Nanobody variants against a Psychromonas 4'-phosphopantetheinyl transferase

The starting design is a 116-residue nanobody (VHH) that sits against a strand, a loop and neighbouring helices of a 4'-phosphopantetheinyl transferase from Psychromonas. All structures and binding outcomes here are computed predictions, and none has been measured.

Target sequence: MFVHHTASKLTLNNNDLHVWLIEPAKVSDSKLLNALKSLLSQTEIEKTQRYRLAKAKHTALITRAFARTVLSQYADVPAQKWLFNIGAHGKPEIDSPPLPLSFNLSHNDDLIICAVCLDKNIGCDIESLSRKISIKAIAQRYFSAIEFDALMALPPAQQRRRFFEYWTLKEAFVKATGMGISQGLESFNFTIGKAKKDQFNDNIQLNFSLSCSEQDSQDWVSYLVYPDQQHCIALCVKANNINKPLPNKAVLNVQLFDGLDLLSCY

Starting design: QLQLVESGGGLVQAGGSLRLSCTASGSVAEEGWFRQGPGKEREFVAVITVYRGRTYYVDSVKGRFTISRDNAKNTLYLQMNSLKSEDTAVYYCAAKKSFVTSVRYWGKGTRVTVSS

Computed backbone of the complex, before any changes:
Amino acid sequence: MFVHHTASKLTLNNNDLHVWLIEPAKVSDSKLLNALKSLLSQTEIEKTQRYRLAKAKHTALITRAFARTVLSQYADVPAQKWLFNIGAHGKPEIDSPPLPLSFNLSHNDDLIICAVCLDKNIGCDIESLSRKISIKAIAQRYFSAIEFDALMALPPAQQRRRFFEYWTLKEAFVKATGMGISQGLESFNFTIGKAKKDQFNDNIQLNFSLSCSEQDSQDWVSYLVYPDQQHCIALCVKANNINKPLPNKAVLNVQLFDGLDLLSCY
Amino acid sequence: QLQLVESGGGLVQAGGSLRLSCTASGSVAEEGWFRQGPGKEREFVAVITVYRGRTYYVDSVKGRFTISRDNAKNTLYLQMNSLKSEDTAVYYCAAKKSFVTSVRYWGKGTRVTVSS
């Protein structure tokens, strides 16, 4: 699953899904942080400065420098030269990219992830499996009836992990579509089947309410990835248009990359 | 196999009311109404889940239309009040037999004409 990255540029094929990870706490050298700050646009610098907490400012800086540097692994564009637009429903997109790169970002207190693919709607989300929250109340309010019943049917010891699997998948889907959630998280549901591999589950079915159009309901693939025992990553991907539909029995080649060395080169 | 039969369409003046019905020949998990106006694509109107009775409406009909279901009669209703000329369309009943299928079943439609 994890790929050791060298200094050479990467090729991103149509069925590739690359997930870069970095631990922002490990990026603490002040000389490095100053170099990373120089990669950001003036607007990005101003947004990082609006956070009140130093940890939040630090994570915001690393997230933006990381995204820019990751994108530069796939094209001959310096990290500081990338331009971004706000797409539908506030989702950031690359302005005039030299190839049709699609990306999505997520972070929690421990990890930042950047998911990259070609010419698809992509959403990603990361959650800590040890987070303390009221899973029954949240699931009862926000999950579909099918998901809630499936969750509650599990032995109690398994419910917390399964809750985060559902939650992370639903968040990744919402981010992939940029949909408003006026119908709520009940307008779609996931069926989570048994994984064939320990750190990777591709046995996930996404189903839709009648309120969702048939066109928006087609050609989705979803994954759960476990980079370690503490975290769950969800990925949801759909082709942007019919010109590049997902293959029959669409199986994306999912690879994880450690991003620390990528930023340490500055 | 699953058959949906709509009724209750007709001609009504603007500001008037109509009630549409749809009877299903078998078990359903979710039912809804769609409509297709002249020269337009078919659009979602309202949906109800059989198990929990949760409803959702397109914005243009909120406050004017009410979807409901009589589970004993296996019959779906759409109460349409304060009708406008833009509500003129063929109204279709739609259903899913379960939440985990992509298969959608459709009725033949019933025409609603709102005159000014």
């Amino acid at each position: 699953m994890f790929v050791h990255h060298t200094a050479s540029k990467l090729t991103l094929n149509n069925n590739d899904l690359h997930v870069w990870l970095i631990e922002p706490a490990k990026v603490s050298d002040s000389k490095l942080l100053n170099a990373l700050k120089s990669l950001l646009s003036q607007t990005e610098i101003e947004k990082t400065q609006r956070y009140r907490l130093a940890k939040a400012k630090h994570t915001a800086l690393i997230t933006r420098a990381f995204a820019r540097t990751v994108l530069s692994q796939y094209a001959d564009v310096p990290a500081q030269k990338w331009l971004f637009n706000i797409g539908a429903h506030g989702k950031p997109e690359i302005d005039s990219p030299p190839l049709p790169l699609s990306f999505n970002l997520s972070h929690n207190d421990d990890l930042i992830i950047c998911a990259v693919c070609l010419d698809k709607n992509i959403g990603c989300d990361i959650e800590s499996l040890s987070r303390k929250i009221s899973i029954k109340a949240i699931a009862q309010r926000y999950f579909s009836a099918i998901e809630f019943d499936a969750l509650m049917a599990l032995p109690p010891a398994q419910q917390r992990r399964r809750f985060f699997e559902y939650w992370t998948l639903k968040e990744a889907f919402v981010k992939a579509t940029g949909m408003g959630i006026s119908q709520g998280l009940e307008s779609f549901n996931f069926t989570i089947g048994k994984a064939k591999k320990d750190q990777f589950n591709d046995n996930i079915q996404l189903n839709f309410s009648l309120s969702c159009s048939e066109q928006d309901s087609q050609d989705w693939v979803s994954y759960l990835v476990y980079p370690d025992q503490q975290h769950c990553i969800a990925l949801c991907v759909k082709a942007n248009n019919i010109n590049k539909p997902l293959p029959n029995k669409a199986v994306l080649n999912v690879q994880l990359f450690d991003g620390l060395d990528l930023l340490s080169c500055y | 196999q699953l058959q949906l039969v709509e009724s209750g369409g007709g001609l009504v003046q603007a500001g008037g009311s109509l009630r549409l019905s749809c009877t299903a020949s078998g078990s359903v998990a979710e039912e809804g109404w769609f409509r297709q106006g002249p020269g337009k694509e078919r659009e979602f109107v309202a949906v109800i889940t059989v198990y929990r009775g949760r409803t959702y409406y397109v914005d243009s009909v909120k406050g004017r239309f009410t979807i409901s279901r009589d589970n004993a009669k296996n019959t779906l209703y759409l109460q349409m009040n304060s009708l406008k000329s833009e509500d003129t369309a063929v109204y279709y009943c739609a259903a899913k037999k379960s939440f985990v299928t992509s298969v959608r079943y459709w009725g033949k439609g019933t025409r609603v004409t709102v005159s000014s």

Numbering runs sequentially along each chain, with no antibody scheme. Binder residues E30, F34, V47, K96 and R104 gather around L210 in the target's loop. Nearby, the backbone of binder V100 hydrogen-bonds to Q205 in the target's strand, and binder F99 rests on I146 in a target helix. Binder R52 and R54 form salt bridges with target D149 and E186, respectively.

The first design makes the replacement V47Q, at a valine that lies against target L210. Predicted affinity falls relative to the start, and the binder cannot be placed reliably. A longer, polar amide is probably a poor partner for a leucine side chain.

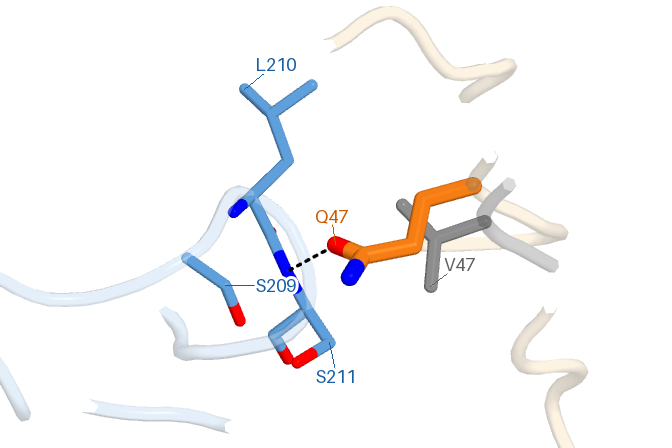
V47Q near target S209, L210 and S211, with the old side chain gray, the new one orange and target residues blue. Each close-up shows one of several predicted models, with close polar atoms joined by dashes; some don't hold up in repeat predictions, and the text doesn't count them.

Again from the start, the next design combines E30W, F99T and V100T. Binder E30 hydrogen-bonds to target S209 and the L210 backbone, while F99 and V100 meet target I146 and Q205. The combination is predicted to be strongly deleterious, and its pose is uncertain. Losing the glutamate's bonds may contribute, but the effects cannot be separated.

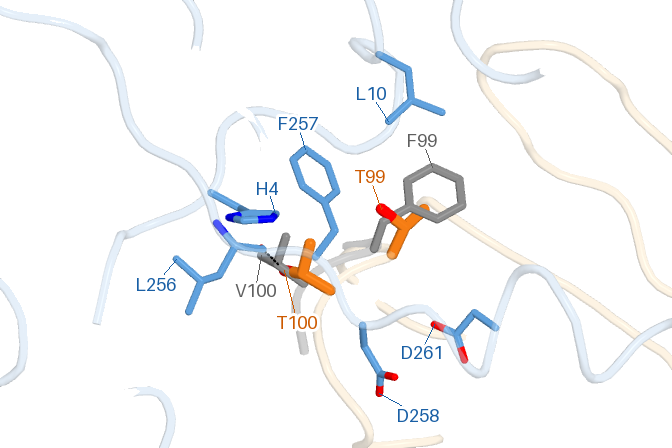
V100T and F99T with target H4, L10, F257 and D258, the old binder overlaid on the new pose.

G32F puts an aromatic ring on a glycine that only grazes target L210. This design is expected to be a much weaker binder than the start. No dependable pose emerges, though a plausible reading is that the ring takes up room the leucine needs.

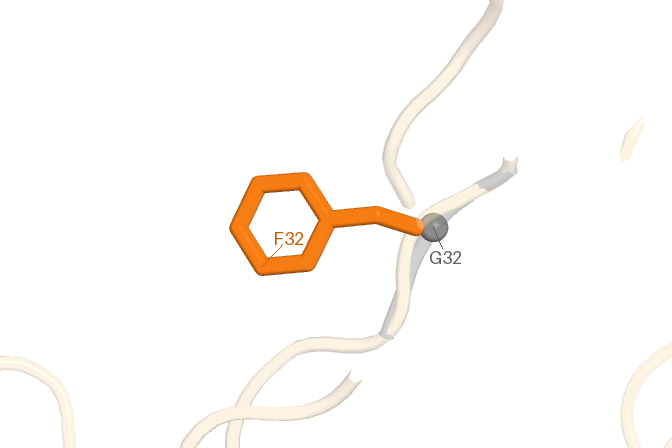
G32F, with the old binder overlaid on the new pose.

R104K changes an arginine that hydrogen-bonds to the backbone of target S209 and C212 and touches target L210 and E214. The replacement is predicted to be neutral and is not kept. Lysine retains only the L210 contact, while binder F34 gains one with target S213. Either the arginine's bonds add little or the new packing offsets their loss.

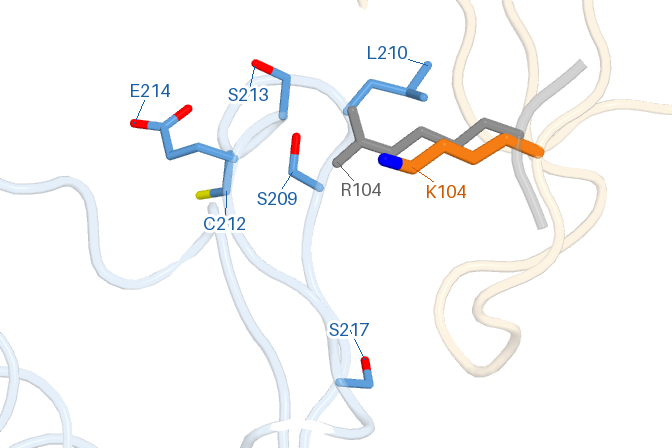
R104K beside target S209, L210, C212, S213 and E214.

E30D, R52E and Y56R come together. They shorten the side chain bonded to target S209, reverse the charge facing target D149, and remove a ring lying on target S182, Q183 and S211. Predicted affinity falls sharply, leaving no trustworthy contacts to inspect. Repulsion between binder E52 and target D149 is one possible cause.

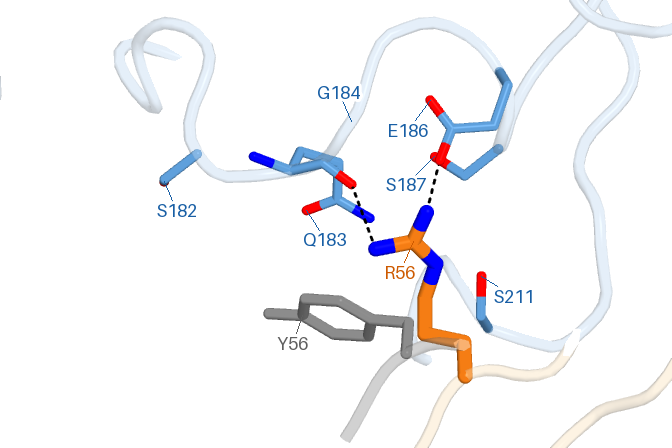
Y56R among target S182, Q183, E186 and S211.

V47H returns to the valine beside target L210. It underperforms the start in silico, with an unsettled pose. Histidine and glutamine are both larger and more polar than valine, so their shared outcome suggests that a compact hydrophobic side chain suits this spot.

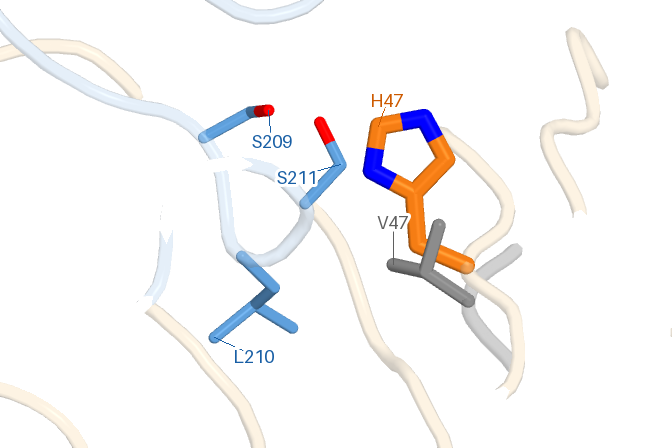
V47H near target S209, L210 and S211.

Another design carries Y56D, V100Y and T101H. The old tyrosine touches target S182, Q183 and S211, the valine's backbone bonds to target Q205, and the threonine brushes target N207. The set is predicted to be deleterious. Lost aromatic packing or crowding along the target strand could be responsible, but the pose is too uncertain to tell.

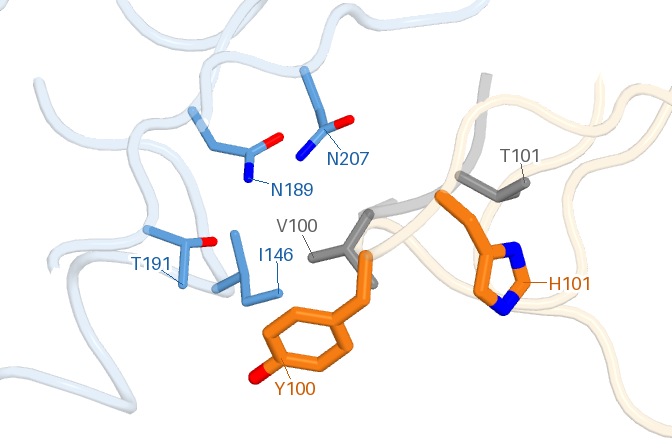
V100Y and T101H with target I146, N189, T191 and N207.

A95H, F99Y and V100T alter an alanine at the fringe of target L210 and the residues meeting target I146 and Q205. A weaker binder is expected, and its placement is unreliable. Each replacement adds polarity to a nonpolar side chain, which may be costly upon burial, although none can be blamed individually.

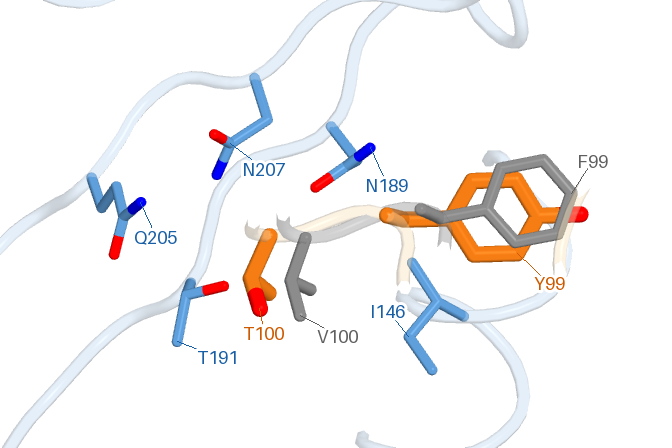
V100T and F99Y with target I146, N189, Q205 and N207.

F99L, made alone on the starting design, exchanges the ring on target I146 for a branched aliphatic side chain. Predicted affinity rises greatly, and this becomes the best design so far. Leucine touches the same isoleucine, so the contacts alone do not explain the gain. It may fit the helix surface more comfortably while remaining hydrophobic.

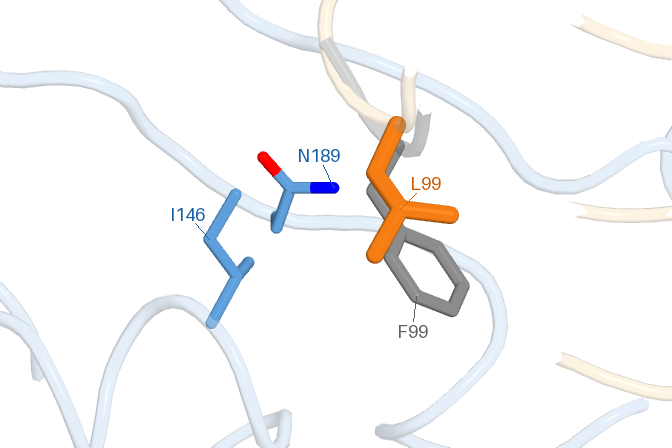
F99L beside target I146 and N189.

With L99 carried forward, S102N changes a serine that has no lasting contact with the target. The replacement is predicted to be beneficial and is kept. Asparagine hydrogen-bonds to the backbone of target L206 and F208, probably because its amide reaches farther than a hydroxyl and offers separate donor and acceptor groups. Elsewhere, binder F44 gains contact with target L210, while binder Y56 loses a hydrogen bond to the target S182 backbone and binder V100 loses contact with target N207.

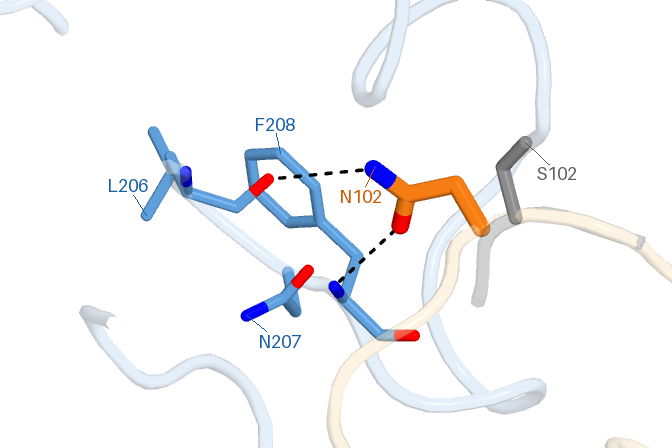
S102N alongside target L206, N207 and F208.

E31M, K96I and N102G are then made together. Binder E31 only skims target L210, K96 lies against that leucine and bonds to the target F208 backbone, and N102 holds the same strand. This design underperforms the best design so far by a wide margin in silico. Its pose is unresolved, but neither isoleucine nor glycine can make side-chain hydrogen bonds, so a lost grip on the strand is a reasonable guess.

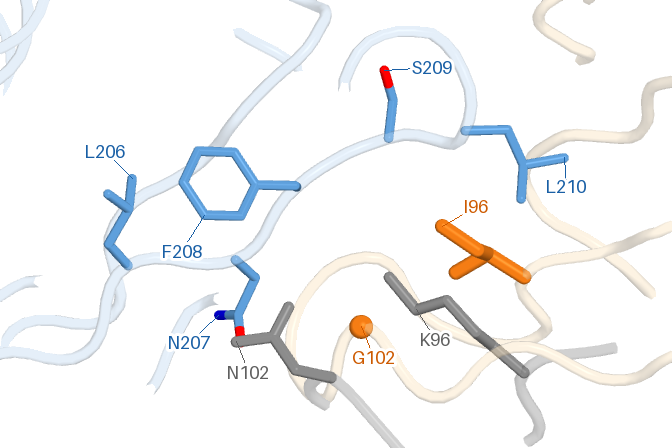
K96I and N102G along target L206 through L210.

E30Y, V47H and K96Y replace residues that all touch target L210, with E30 and K96 also hydrogen-bonding to the target's loop and strand. Predicted affinity falls steeply, and no reliable pose is found. The added rings may overcrowd the leucine while displacing those bonds. V47H is unfavorable alone in the starting design, but its share here is unknown.

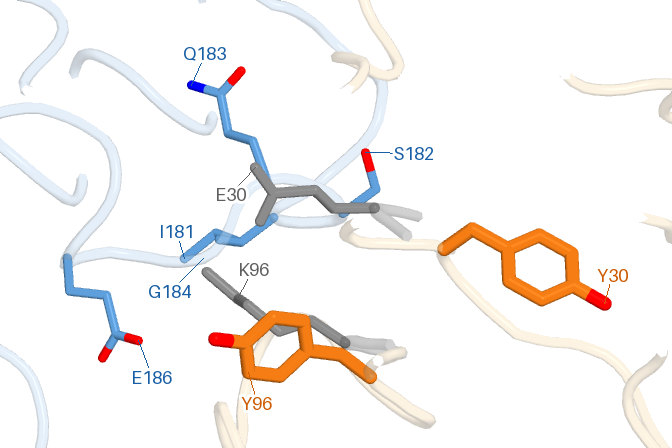
K96Y and E30Y with target I181, S182, Q183 and E186, the old binder overlaid on the new pose.

The next design combines Y51R, R52H and V100A. Binder Y51 has no persistent target contact, R52 touches target A145 and pairs with target D149, and V100 bonds through its backbone to target Q205. It outperforms the best design so far in silico, and all three replacements are carried forward. R51 only brushes D149, H52 keeps the A145 contact without the salt bridge, and A100 preserves the backbone bond. These contacts do not explain the gain, and no single replacement can take the credit.

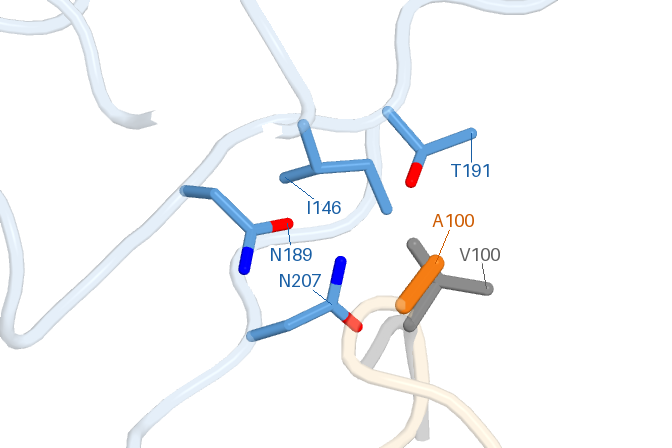
V100A near target I146, N189, T191 and N207.

On this background, N102S restores serine in place of the asparagine bonded to target L206 and F208. The result is expected to be a far weaker binder, so N102 stays. Serine again makes no stable contact, which supports the inference that the amide's reach to the target backbone matters.

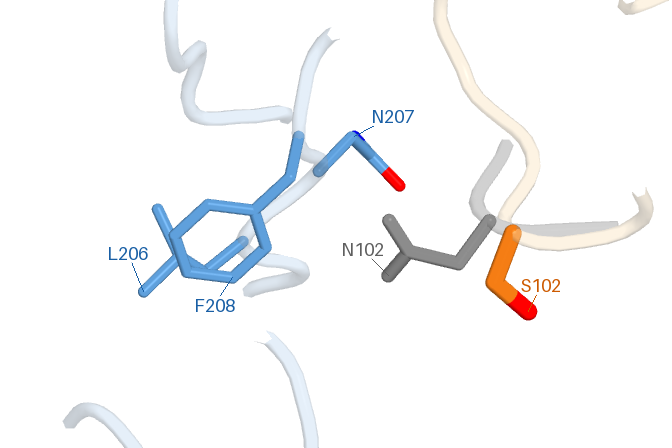
N102S alongside target L206, N207 and F208.

R54K changes an arginine that, in the best design so far, touches target E186 without a salt bridge. Predicted affinity is essentially unchanged, and arginine is retained. Lysine both touches E186 and forms a salt bridge with it, but the attraction may be offset by the cost of taking charged groups out of water.

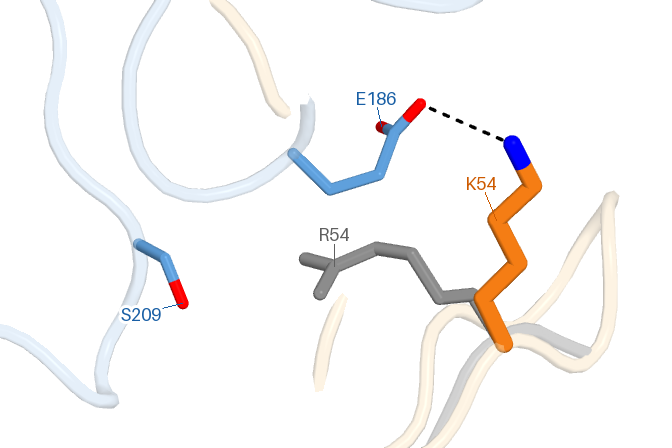
R54K with target E186 and S209.

R54S puts a short, uncharged side chain in place of that same arginine on target E186. It is predicted to be neutral and is not carried forward. Serine has no sustained contact with the target, so the results at this position suggest that it contributes little.

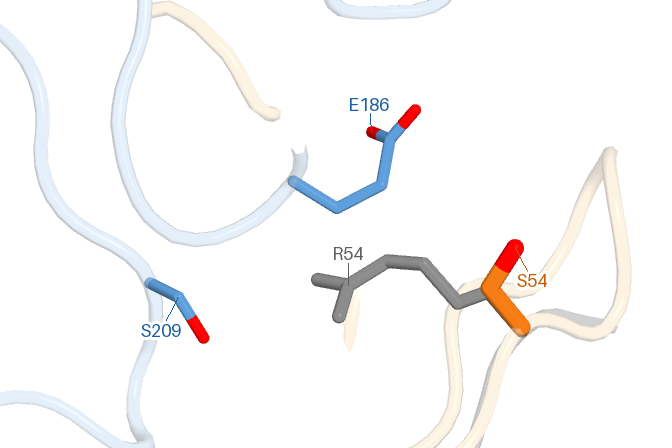
R54S with target E186 and S209.

The best design overall carries Y51R, R52H, F99L, V100A and S102N. It is expected to be a much stronger binder than the start, and its interface is predicted with confidence.

Final design: QLQLVESGGGLVQAGGSLRLSCTASGSVAEEGWFRQGPGKEREFVAVITVRHGRTYYVDSVKGRFTISRDNAKNTLYLQMNSLKSEDTAVYYCAAKKSLATNVRYWGKGTRVTVSS

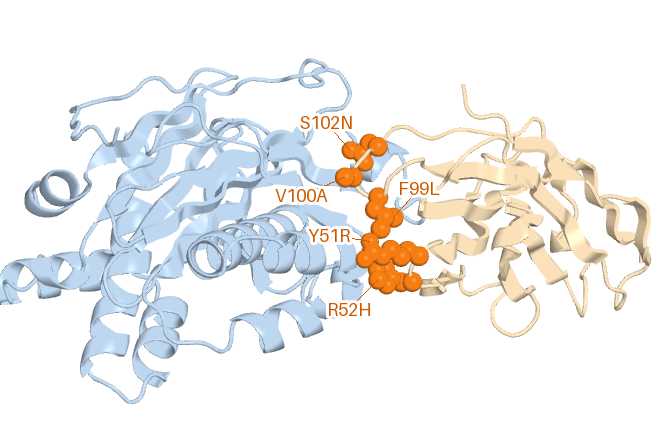
The whole final complex, with the target pale blue, the binder pale orange and side chains that differ from the start as orange spheres.

The predictions favor a binder that surrounds target L210 without crowding it. In the final design, binder E30, F34, F44, V47, A94, K96 and R104 form that enclosure. Valine is preferred to larger polar residues at binder position 47, and glycine to a bulky ring at 32. Keeping the hydrogen-bonding E30 and K96 looks prudent, although they are replaced only in combinations.

The predictions also favor hydrogen bonds along the target's strands. The backbones of binder L99, A100 and T101 bond to target N189, Q205 and N207, respectively, and the N102 side chain reaches the backbone of target L206 and F208. The clearest side-chain preferences are for that asparagine over serine, and for leucine over phenylalanine at binder position 99, against target I146. Salt bridges to target D149 and E186 appear dispensable, and binder position 104 tolerates lysine. The main things to avoid, on these predictions, are added bulk or polarity close to target L210 and a side chain at binder position 102 too short to reach the strand.